Biochemist: The target is a DUF2147 domain-containing protein from Bacteroidota, possibly just one domain of it. Its sequence is: MKKLLLFLALMITGSSFLFSQADKILGFWLTENDSSQVEIYKAEDGKYYGRISWLEEPNEDGKPKMDTENPDESLKSRPIMGLKLLQGFEYNQKDQEWEDGTIYDPDNGKTYDCYMWFEDDSNVLKIKGFVLGMRFLGRSTTWKRENDRNL

The starting design, a 90-residue minibinder, is: SKEEKKAQLEMLISKITKIELRIQSLINNGLAGSPEVAKLLDTLEIGLPIAEALAREAYADDPAELAVQLEKVRQMRAKYEEFKKASDAQ

Here is the predicted structure of the unmutated complex.
């Protein structure tokens, strides 16, 4: 009983250290074209999400940019600012990837399956969107870590 | 490697062909404007440039076979454009 409780405590602590690699994706990321900043965060469900936290051009014709390319008519009037474009990512420690999530592109209204990884520099996030479960059938982009531009 | 790129190209061409058959079936059933056709067209838009790039990489040293592969890609792209017009008309 006492040895089992100590073992469970060590397992919980060890799990926290193992997930520190997964938390390297947290923070603020400048998209490849420098037009937006995305905040990646860990939600209550234990998965990773990303929301648009800054836009170089937040307004269009004097009004906030809206998600007008979304194929769902009921979503077209939502603002681009704060939009959750990365959803539901899980960290795979064996492959050192955030996977099983999706990326939404508000410029064309399309959603892709997605995975993300680091190579030599944890300040440079590699992202690949793909279709049909076939990773080579996709497009890659690179985001750069930054401080929150709203501060 | 070139062998890996040939295998990827063969798999992608096979997949594109099946997708185009599926789109044709949906159009024939009056569903050219459906969300499924739109999603399949998005997949082709991504896949066709990749197929062309794979063909050029895999068969750079074999001009005759490169021409065969590029003709397959051109035919599939022409069909994509036909389907895209049909979908957009909805």
């Amino acid at each position: 009983m006492k040895k089992l409780l100590l073992f469970l405590a060590l397992m919980i602590t060890g799990s926290s250290f193992l997930f520190s690699q997964a938390d390297k994706i947290l923070g603020f990321w400048l998209t490849e074209n420098d037009s937006s900043q995305v905040e990646i965060y860990k939600a209550e469900d234990g998965k990773y999400y990303g929301r648009i936290s800054w836009l170089e051009e937040p307004n269009e014709d004097g009004k906030p940019k809206m998600d007008t390319e979304n194929p769902d008519e009921s979503l077209k009037s939502r603002p681009i600012m704060g939009l959750k474009l990365l959803q539901g990512f899980e960290y795979n420690q064996k492959d050192q990837e955030w996977e099983d999530g999706t990326i939404y592109d508000p410029d064309n209204g399309k959603t892709y399956d997605c995975y993300m990884w680091f190579e030599d520099d944890s300040n440079v996030l590699k992202i690949k969107g793909f279709v049909l479960g076939m990773r080579f059938l996709g497009r890659s982009t690179t985001w750069k870590r930054e401080n929150d531009r709203n501060l | 490697s070139k062998e890996e790129k040939k295998a990827q190209l063969e798999m992608l061409i096979s997949k594109i062909t099946k997708i185009e058959l599926r789109i044709q079936s949906l159009i024939n059933n009056g569903l050219a404007g459906s969300p499924e056709v739109a999603k399949l067209l998005d997949t082709l838009e991504i896949g066709l440039p990749i197929a062309e790039a794979l063909a050029r990489e895999a068969y750079a040293d074999d001009p005759a076979e490169l021409a065969v592969q590029l003709e397959k890609v051109r035919q599939m792209r022409a069909k994509y454009e036909e389907f895209k017009k049909a979908s957009d008309a909805q």

What does the site look like?

Structural biologist: It includes a target strand, G109 through Y112, and the loop residues P71, D72, V131, L132, M134, F136 and L137. Nothing here is assayed; all structures and effects on binding are a model's predictions. Each design is built on the best so far, the parent.

Biochemist: In the model, does K39->N tighten or loosen the complex?

Structural biologist: It tightens it, and becomes the parent. The starting binder has no reliable placement, whereas now N39, on helix 2, hydrogen-bonds to target K110. Removing a positive charge near that lysine plausibly helps.

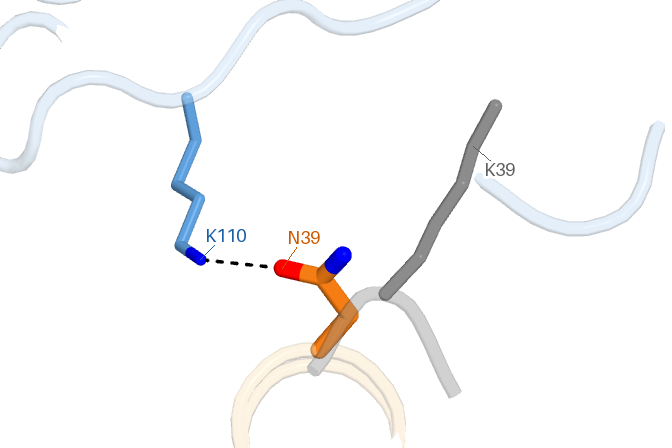
K39->N is shown beside target K110, with the old side chain gray, the new one orange and target residues blue. The close-ups each come from a single predicted structure, whose polar contacts are dashed; the text counts only contacts that most of the models share.

Biochemist: Is I46->H + I50->K expected to enhance or reduce affinity?

Structural biologist: It is expected to reduce it greatly, so the parent stays. On helix 2, I46 lies against target L137, G138 and R139, and I50 against F136 and L137. The variant finds no convincing position. Polar replacements probably suit this greasy patch poorly, though neither edit is tested alone.

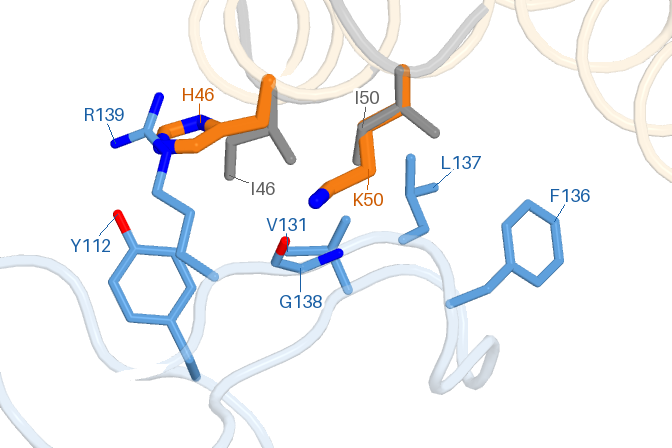
I46->H + I50->K is laid onto the parent's pose, by target Y112, V131 and F136 through R139.

Biochemist: Would swapping the parent for Q8->L + I50->A improve our hit?

Structural biologist: No, it is predicted to be a lateral change, and isn't kept. On helix 1, L8 retains glutamine's contact with target F136 and adds M134, while binder L12 reaches M134 and K15 engages L132. But A50 only grazes target L137, which binder I46 also lets go. Gains and losses may cancel.

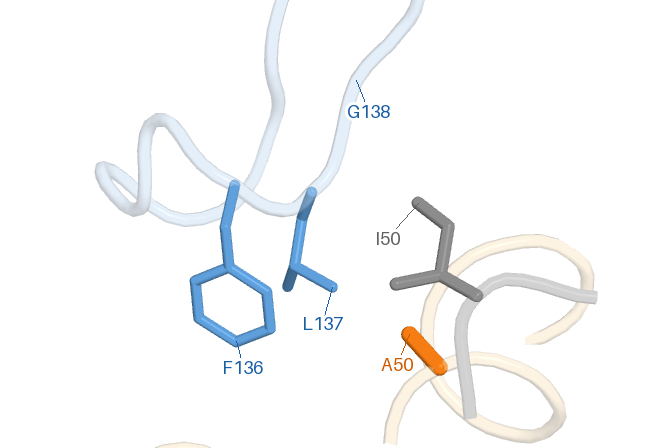
I50->A is shown with target F136, L137 and G138.

Biochemist: Would I19->N + T43->Q be preferred over the parent for engaging the target?

Structural biologist: Yes, it is predicted to bind far better, and is the new parent. N19, on helix 1, rests on target L132, which isoleucine only brushed. T43 already touched L132, but the longer Q43 also reaches V131 and hydrogen-bonds to the L132 backbone, possibly anchoring that loop.

The binder shifts, bringing its P35 onto target P71 and D72 and moving its L12 from F136 to M134. It gives up the N39 bond to K110 and the I46 contact with L137. The credit belongs to the edits jointly.

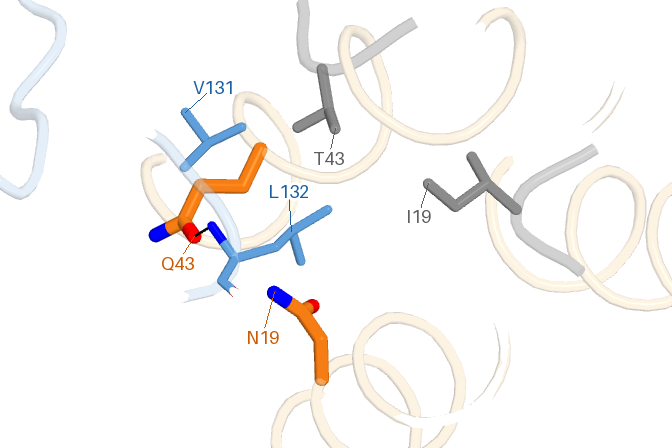
I19->N + T43->Q is shown with target V131 and L132.

Biochemist: True or false: P35->F + N39->M would favor binding.

Structural biologist: False; it strongly disfavors modelled binding and is dropped. In the parent, P35 sits against target P71 and D72, and N39 skims T111. The variant cannot be placed with confidence. Phenylalanine may be too bulky, but either edit could be responsible.

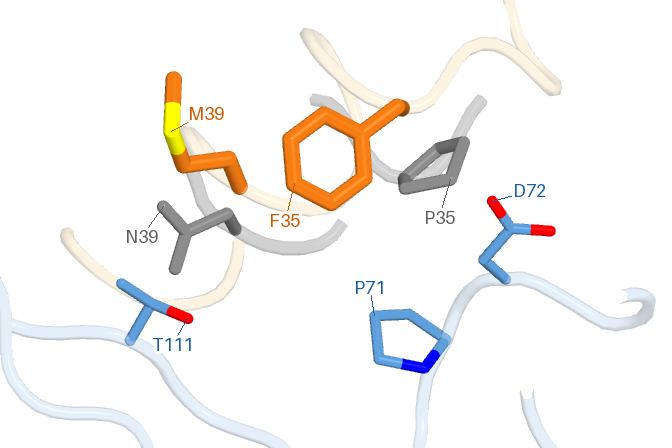
P35->F + N39->M is shown with target P71, D72 and T111.

Biochemist: Is the binder improved by N39->M alone?

Structural biologist: It appears not; predicted binding worsens greatly, so N39 stays. Its light touch on target T111 gives way to no lasting contact. Binder P35 also leaves target P71, and Q43 loses its backbone bond to L132. Position 39 seems to influence how the whole helix sits.

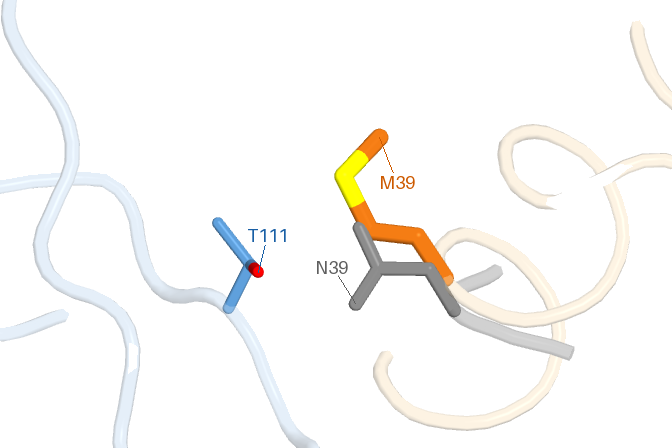
N39->M is shown with target T111.

Biochemist: Does K15->V + G47->E tighten or loosen the modelled complex?

Structural biologist: It loosens it greatly and is set aside. The parent's K15 lies along target M134, and its G47 just meets L132. The variant has no dependable pose. Valine may lack lysine's reach, or glutamate may force bulk and charge against a hydrophobic loop.

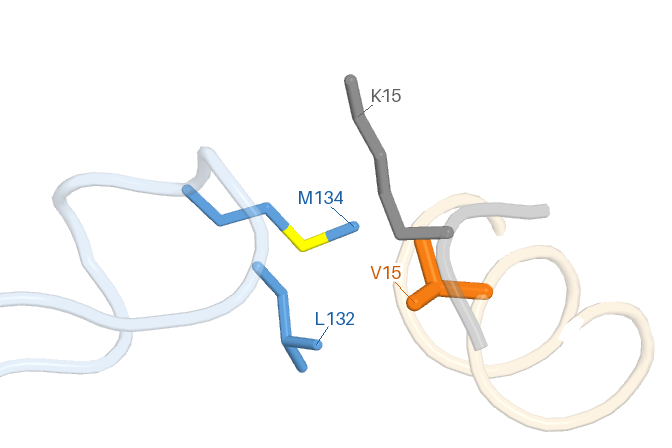
K15->V is shown with target L132 and M134.

Biochemist: Should we expect N39->K + E45->A to be affinity-enhancing or affinity-reducing?

Structural biologist: It is expected to be strongly reducing, and the parent stands. Binder E45 forms a salt bridge with target K110, and N39 grazes T111. Removing the acid while adding a lysine may spoil the charge match, and the model no longer settles on a placement.

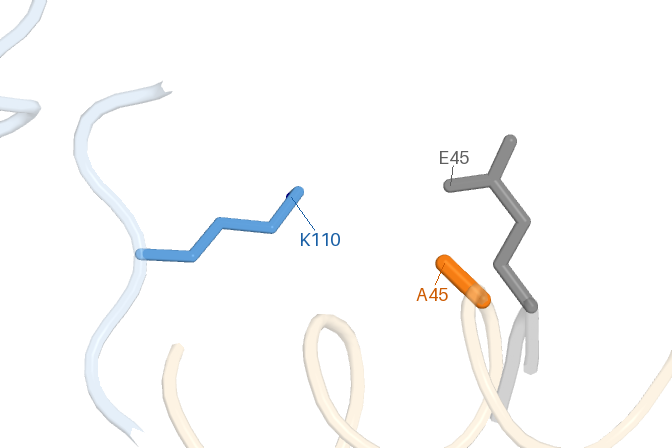
E45->A is shown with target K110.

Biochemist: Would moving to M11->F + N39->S improve our hit?

Structural biologist: No, it is a large predicted setback, so neither edit carries forward. The parent's M11, on helix 1, nestles against target M134, with N39 near T111. The variant's position is uncertain. A rigid ring might fit less well than flexible methionine, but serine could equally be the cause.

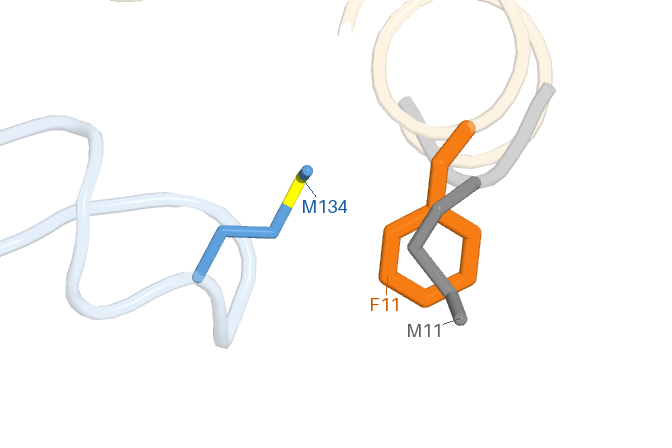
M11->F is shown with target M134.

Biochemist: Would K2->L + Q8->L be preferred over the parent?

Structural biologist: Yes, it binds better in the model and becomes the parent. Binder position 2 has no stable target contact either way, and position 8 meets target F136 before and after. Leucine may suit that aromatic ring better, but the contacts don't clearly explain the gain.

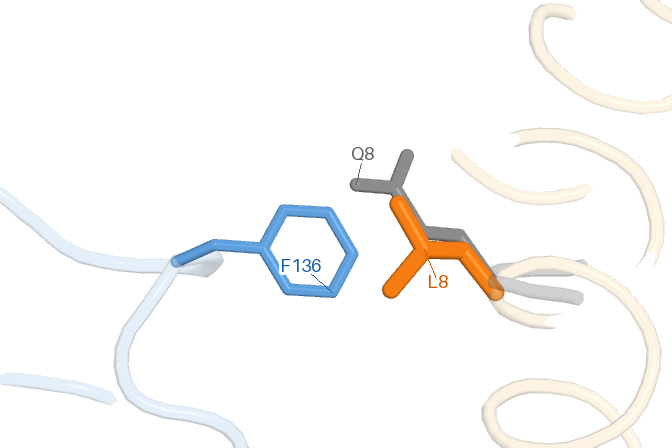
Q8->L is shown with target F136.

Biochemist: True or false: G47->S + L54->G would favor binding.

Structural biologist: False; computed binding is far worse, and the parent remains. Binder G47 lightly touches target L132, while L54 makes no consistent target contact. The variant lacks a credible pose. Serine could crowd the interface, or glycine at 54 could destabilize helix 2.

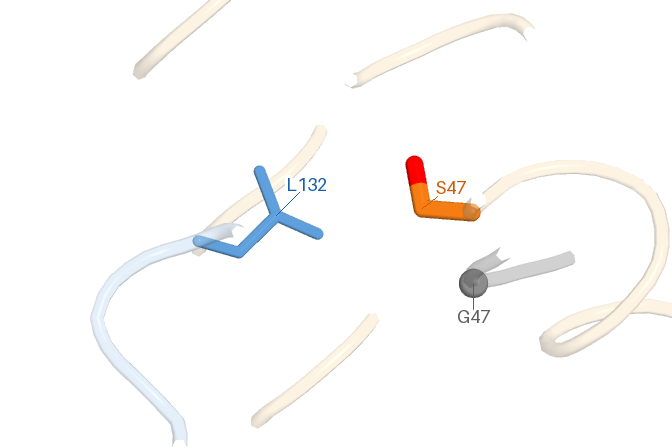
G47->S is shown with target L132.

Biochemist: Is the binder improved by Q43->S?

Structural biologist: It appears not; predicted binding worsens, so Q43 stays. Serine still touches target L132 but loses V131 and the backbone hydrogen bond, presumably because it is too short.

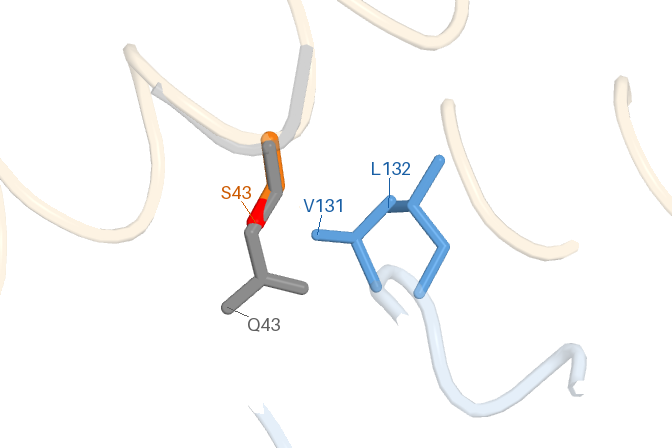
Q43->S is shown with target V131 and L132.

Biochemist: In the model, does N39->R tighten or loosen the complex?

Structural biologist: It loosens it greatly and is discarded. Where asparagine only skimmed target T111, arginine presses against it and forms a salt bridge with D113. Binder I46 also gains target Y112, but P35 comes off P71. The new contacts may come at the cost of the helix's seating.

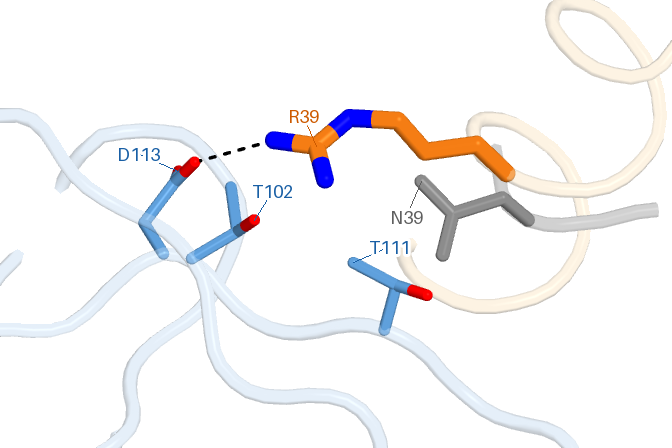
N39->R is shown with target T102, T111 and D113.

Biochemist: Is N39->K + Q43->D expected to enhance or reduce affinity?

Structural biologist: It is expected to reduce it, leaving the parent in place. K39 goes beyond asparagine's faint contact, lying on target T111 and Y112 and pairing with D113. D43 preserves glutamine's contacts, including the backbone bond, but puts a negative charge near D113. Binder K15 and I16 gain target L132, while P35 loses P71 and D72. Repulsion and that loss may outweigh the gains.

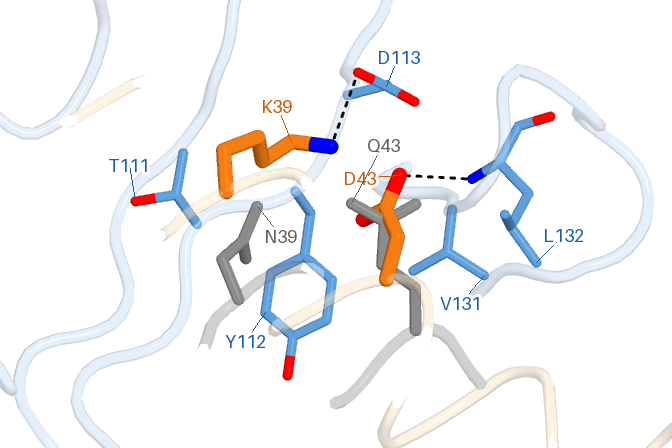
N39->K + Q43->D is shown with target T111, Y112, D113, V131 and L132.

Biochemist: Would swapping the parent for P35->A + I50->A improve our hit?

Structural biologist: Yes, it is a predicted improvement, and the new parent. A35 keeps proline's contacts with target P71 and D72, while A50 only brushes L137, where isoleucine made fuller contact. The contacts don't account for the gain, although alanine's liking for helices might contribute.

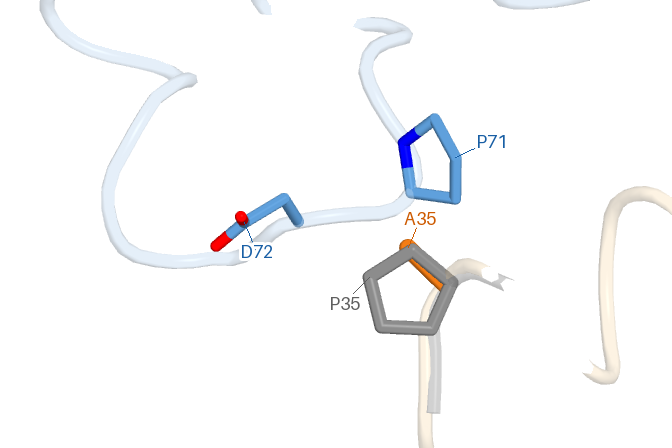
P35->A is shown with target P71 and D72.

Biochemist: Would G47->S alone be preferred over this parent?

Structural biologist: No, the parent is predicted to bind far better and is retained. Serine, like glycine, hardly touches target L132 and L137. Yet binder N19 loses L132 and Q43 loses its backbone bond, as K15 moves in to bond there. Even a small side chain seems to disturb the loop's fit.

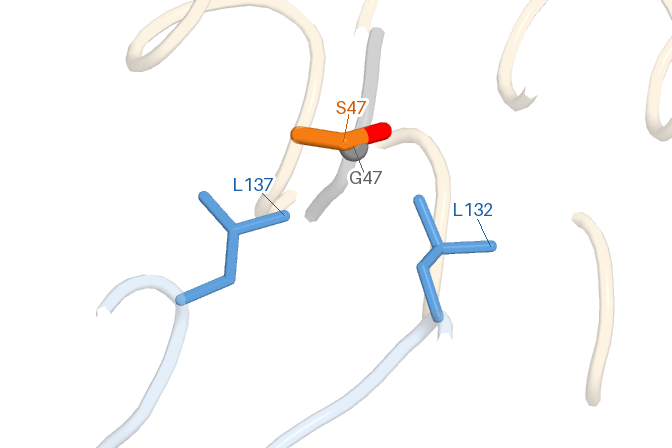
G47->S is shown with target L132 and L137.

Biochemist: True or false: Q43->L would favor binding.

Structural biologist: False; it strongly disfavors binding in the model and isn't adopted. Leucine still contacts target V131 and L132, but its side chain cannot hydrogen-bond. Binder K15 replaces N19 on target L132, L8 leaves M134, and the E45 salt bridge to K110 breaks. Hydrophobic contact alone seems insufficient here.

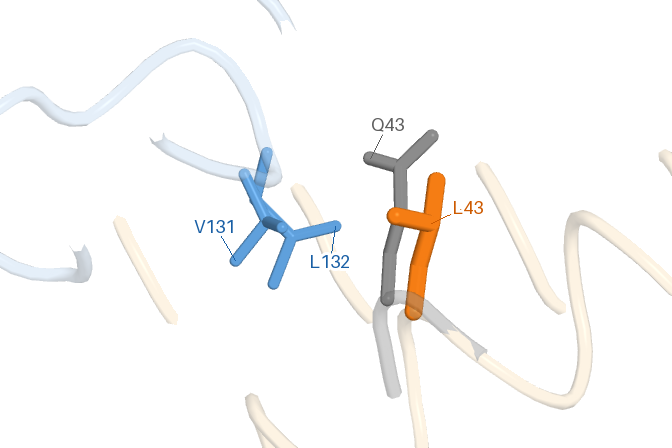
Q43->L is shown with target V131 and L132.

Biochemist: Is the binder improved by Q43->I?

Structural biologist: It appears not; predicted binding is far worse, so glutamine stays. Isoleucine keeps target V131 and L132 but lacks the backbone bond. Binder N19 again loses L132, and although K15 now contacts it and bonds to its backbone, that apparently doesn't compensate.

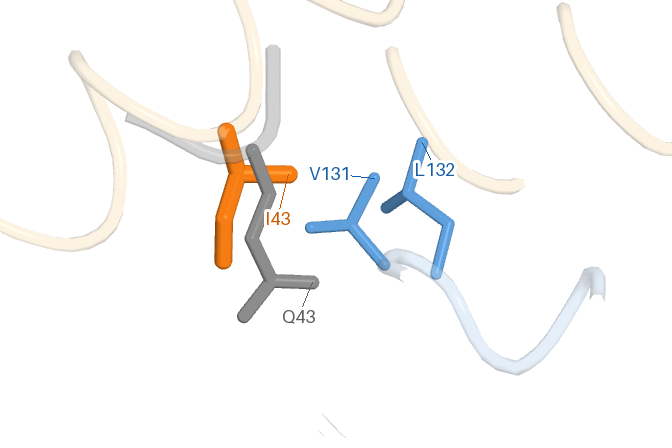
Q43->I is shown with target V131 and L132.

Biochemist: Which design is best overall?

Structural biologist: The one carrying K2->L + Q8->L + I19->N + P35->A + K39->N + T43->Q + I50->A. It is predicted to bind far better than the start, with a confidently modelled interface. Its sequence is: SLEEKKALLEMLISKITKNELRIQSLINNGLAGSAEVANLLDQLEIGLPAAEALAREAYADDPAELAVQLEKVRQMRAKYEEFKKASDAQ

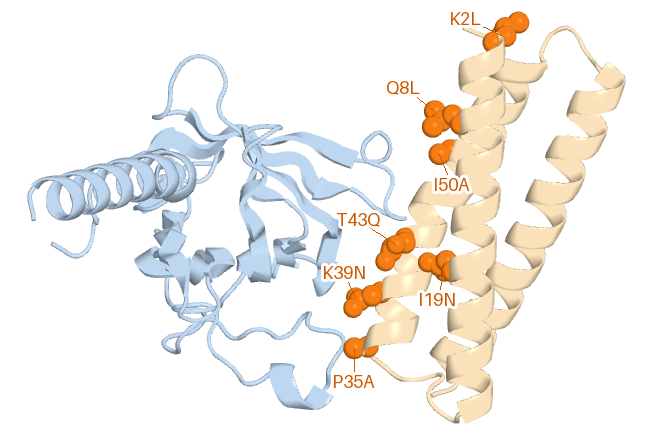
The final complex has the target pale blue and the binder pale orange, with side chains that differ from the start as orange spheres.

Biochemist: So what does this target want from a binder?

Structural biologist: The predictions favor nonpolar surface on helix 1, where L8, M11, L12 and K15 gather around target M134, and L8 also meets F136. Further along, binder N19 rests on target L132.

On helix 2, they favor glutamine at 43, which both contacts target V131 and L132 and bonds to the loop's backbone. Hydrophobic I46 lies on V131, and the acids D42 and E45 meet target K110, with E45 forming a salt bridge. Small A35 and A38 sit against target P71. Asparagine is favored at 39 and glycine at 47, though both make little contact, and alanine suffices at 50.

They argue against long side chains at 39, even those adding a salt bridge, against short or purely hydrophobic ones at 43, and against added bulk at 47. Aromatics at 11 or 35, polar residues at 46 and 50, and removal of K15 or E45 also look unfavorable, though that evidence comes only from paired edits.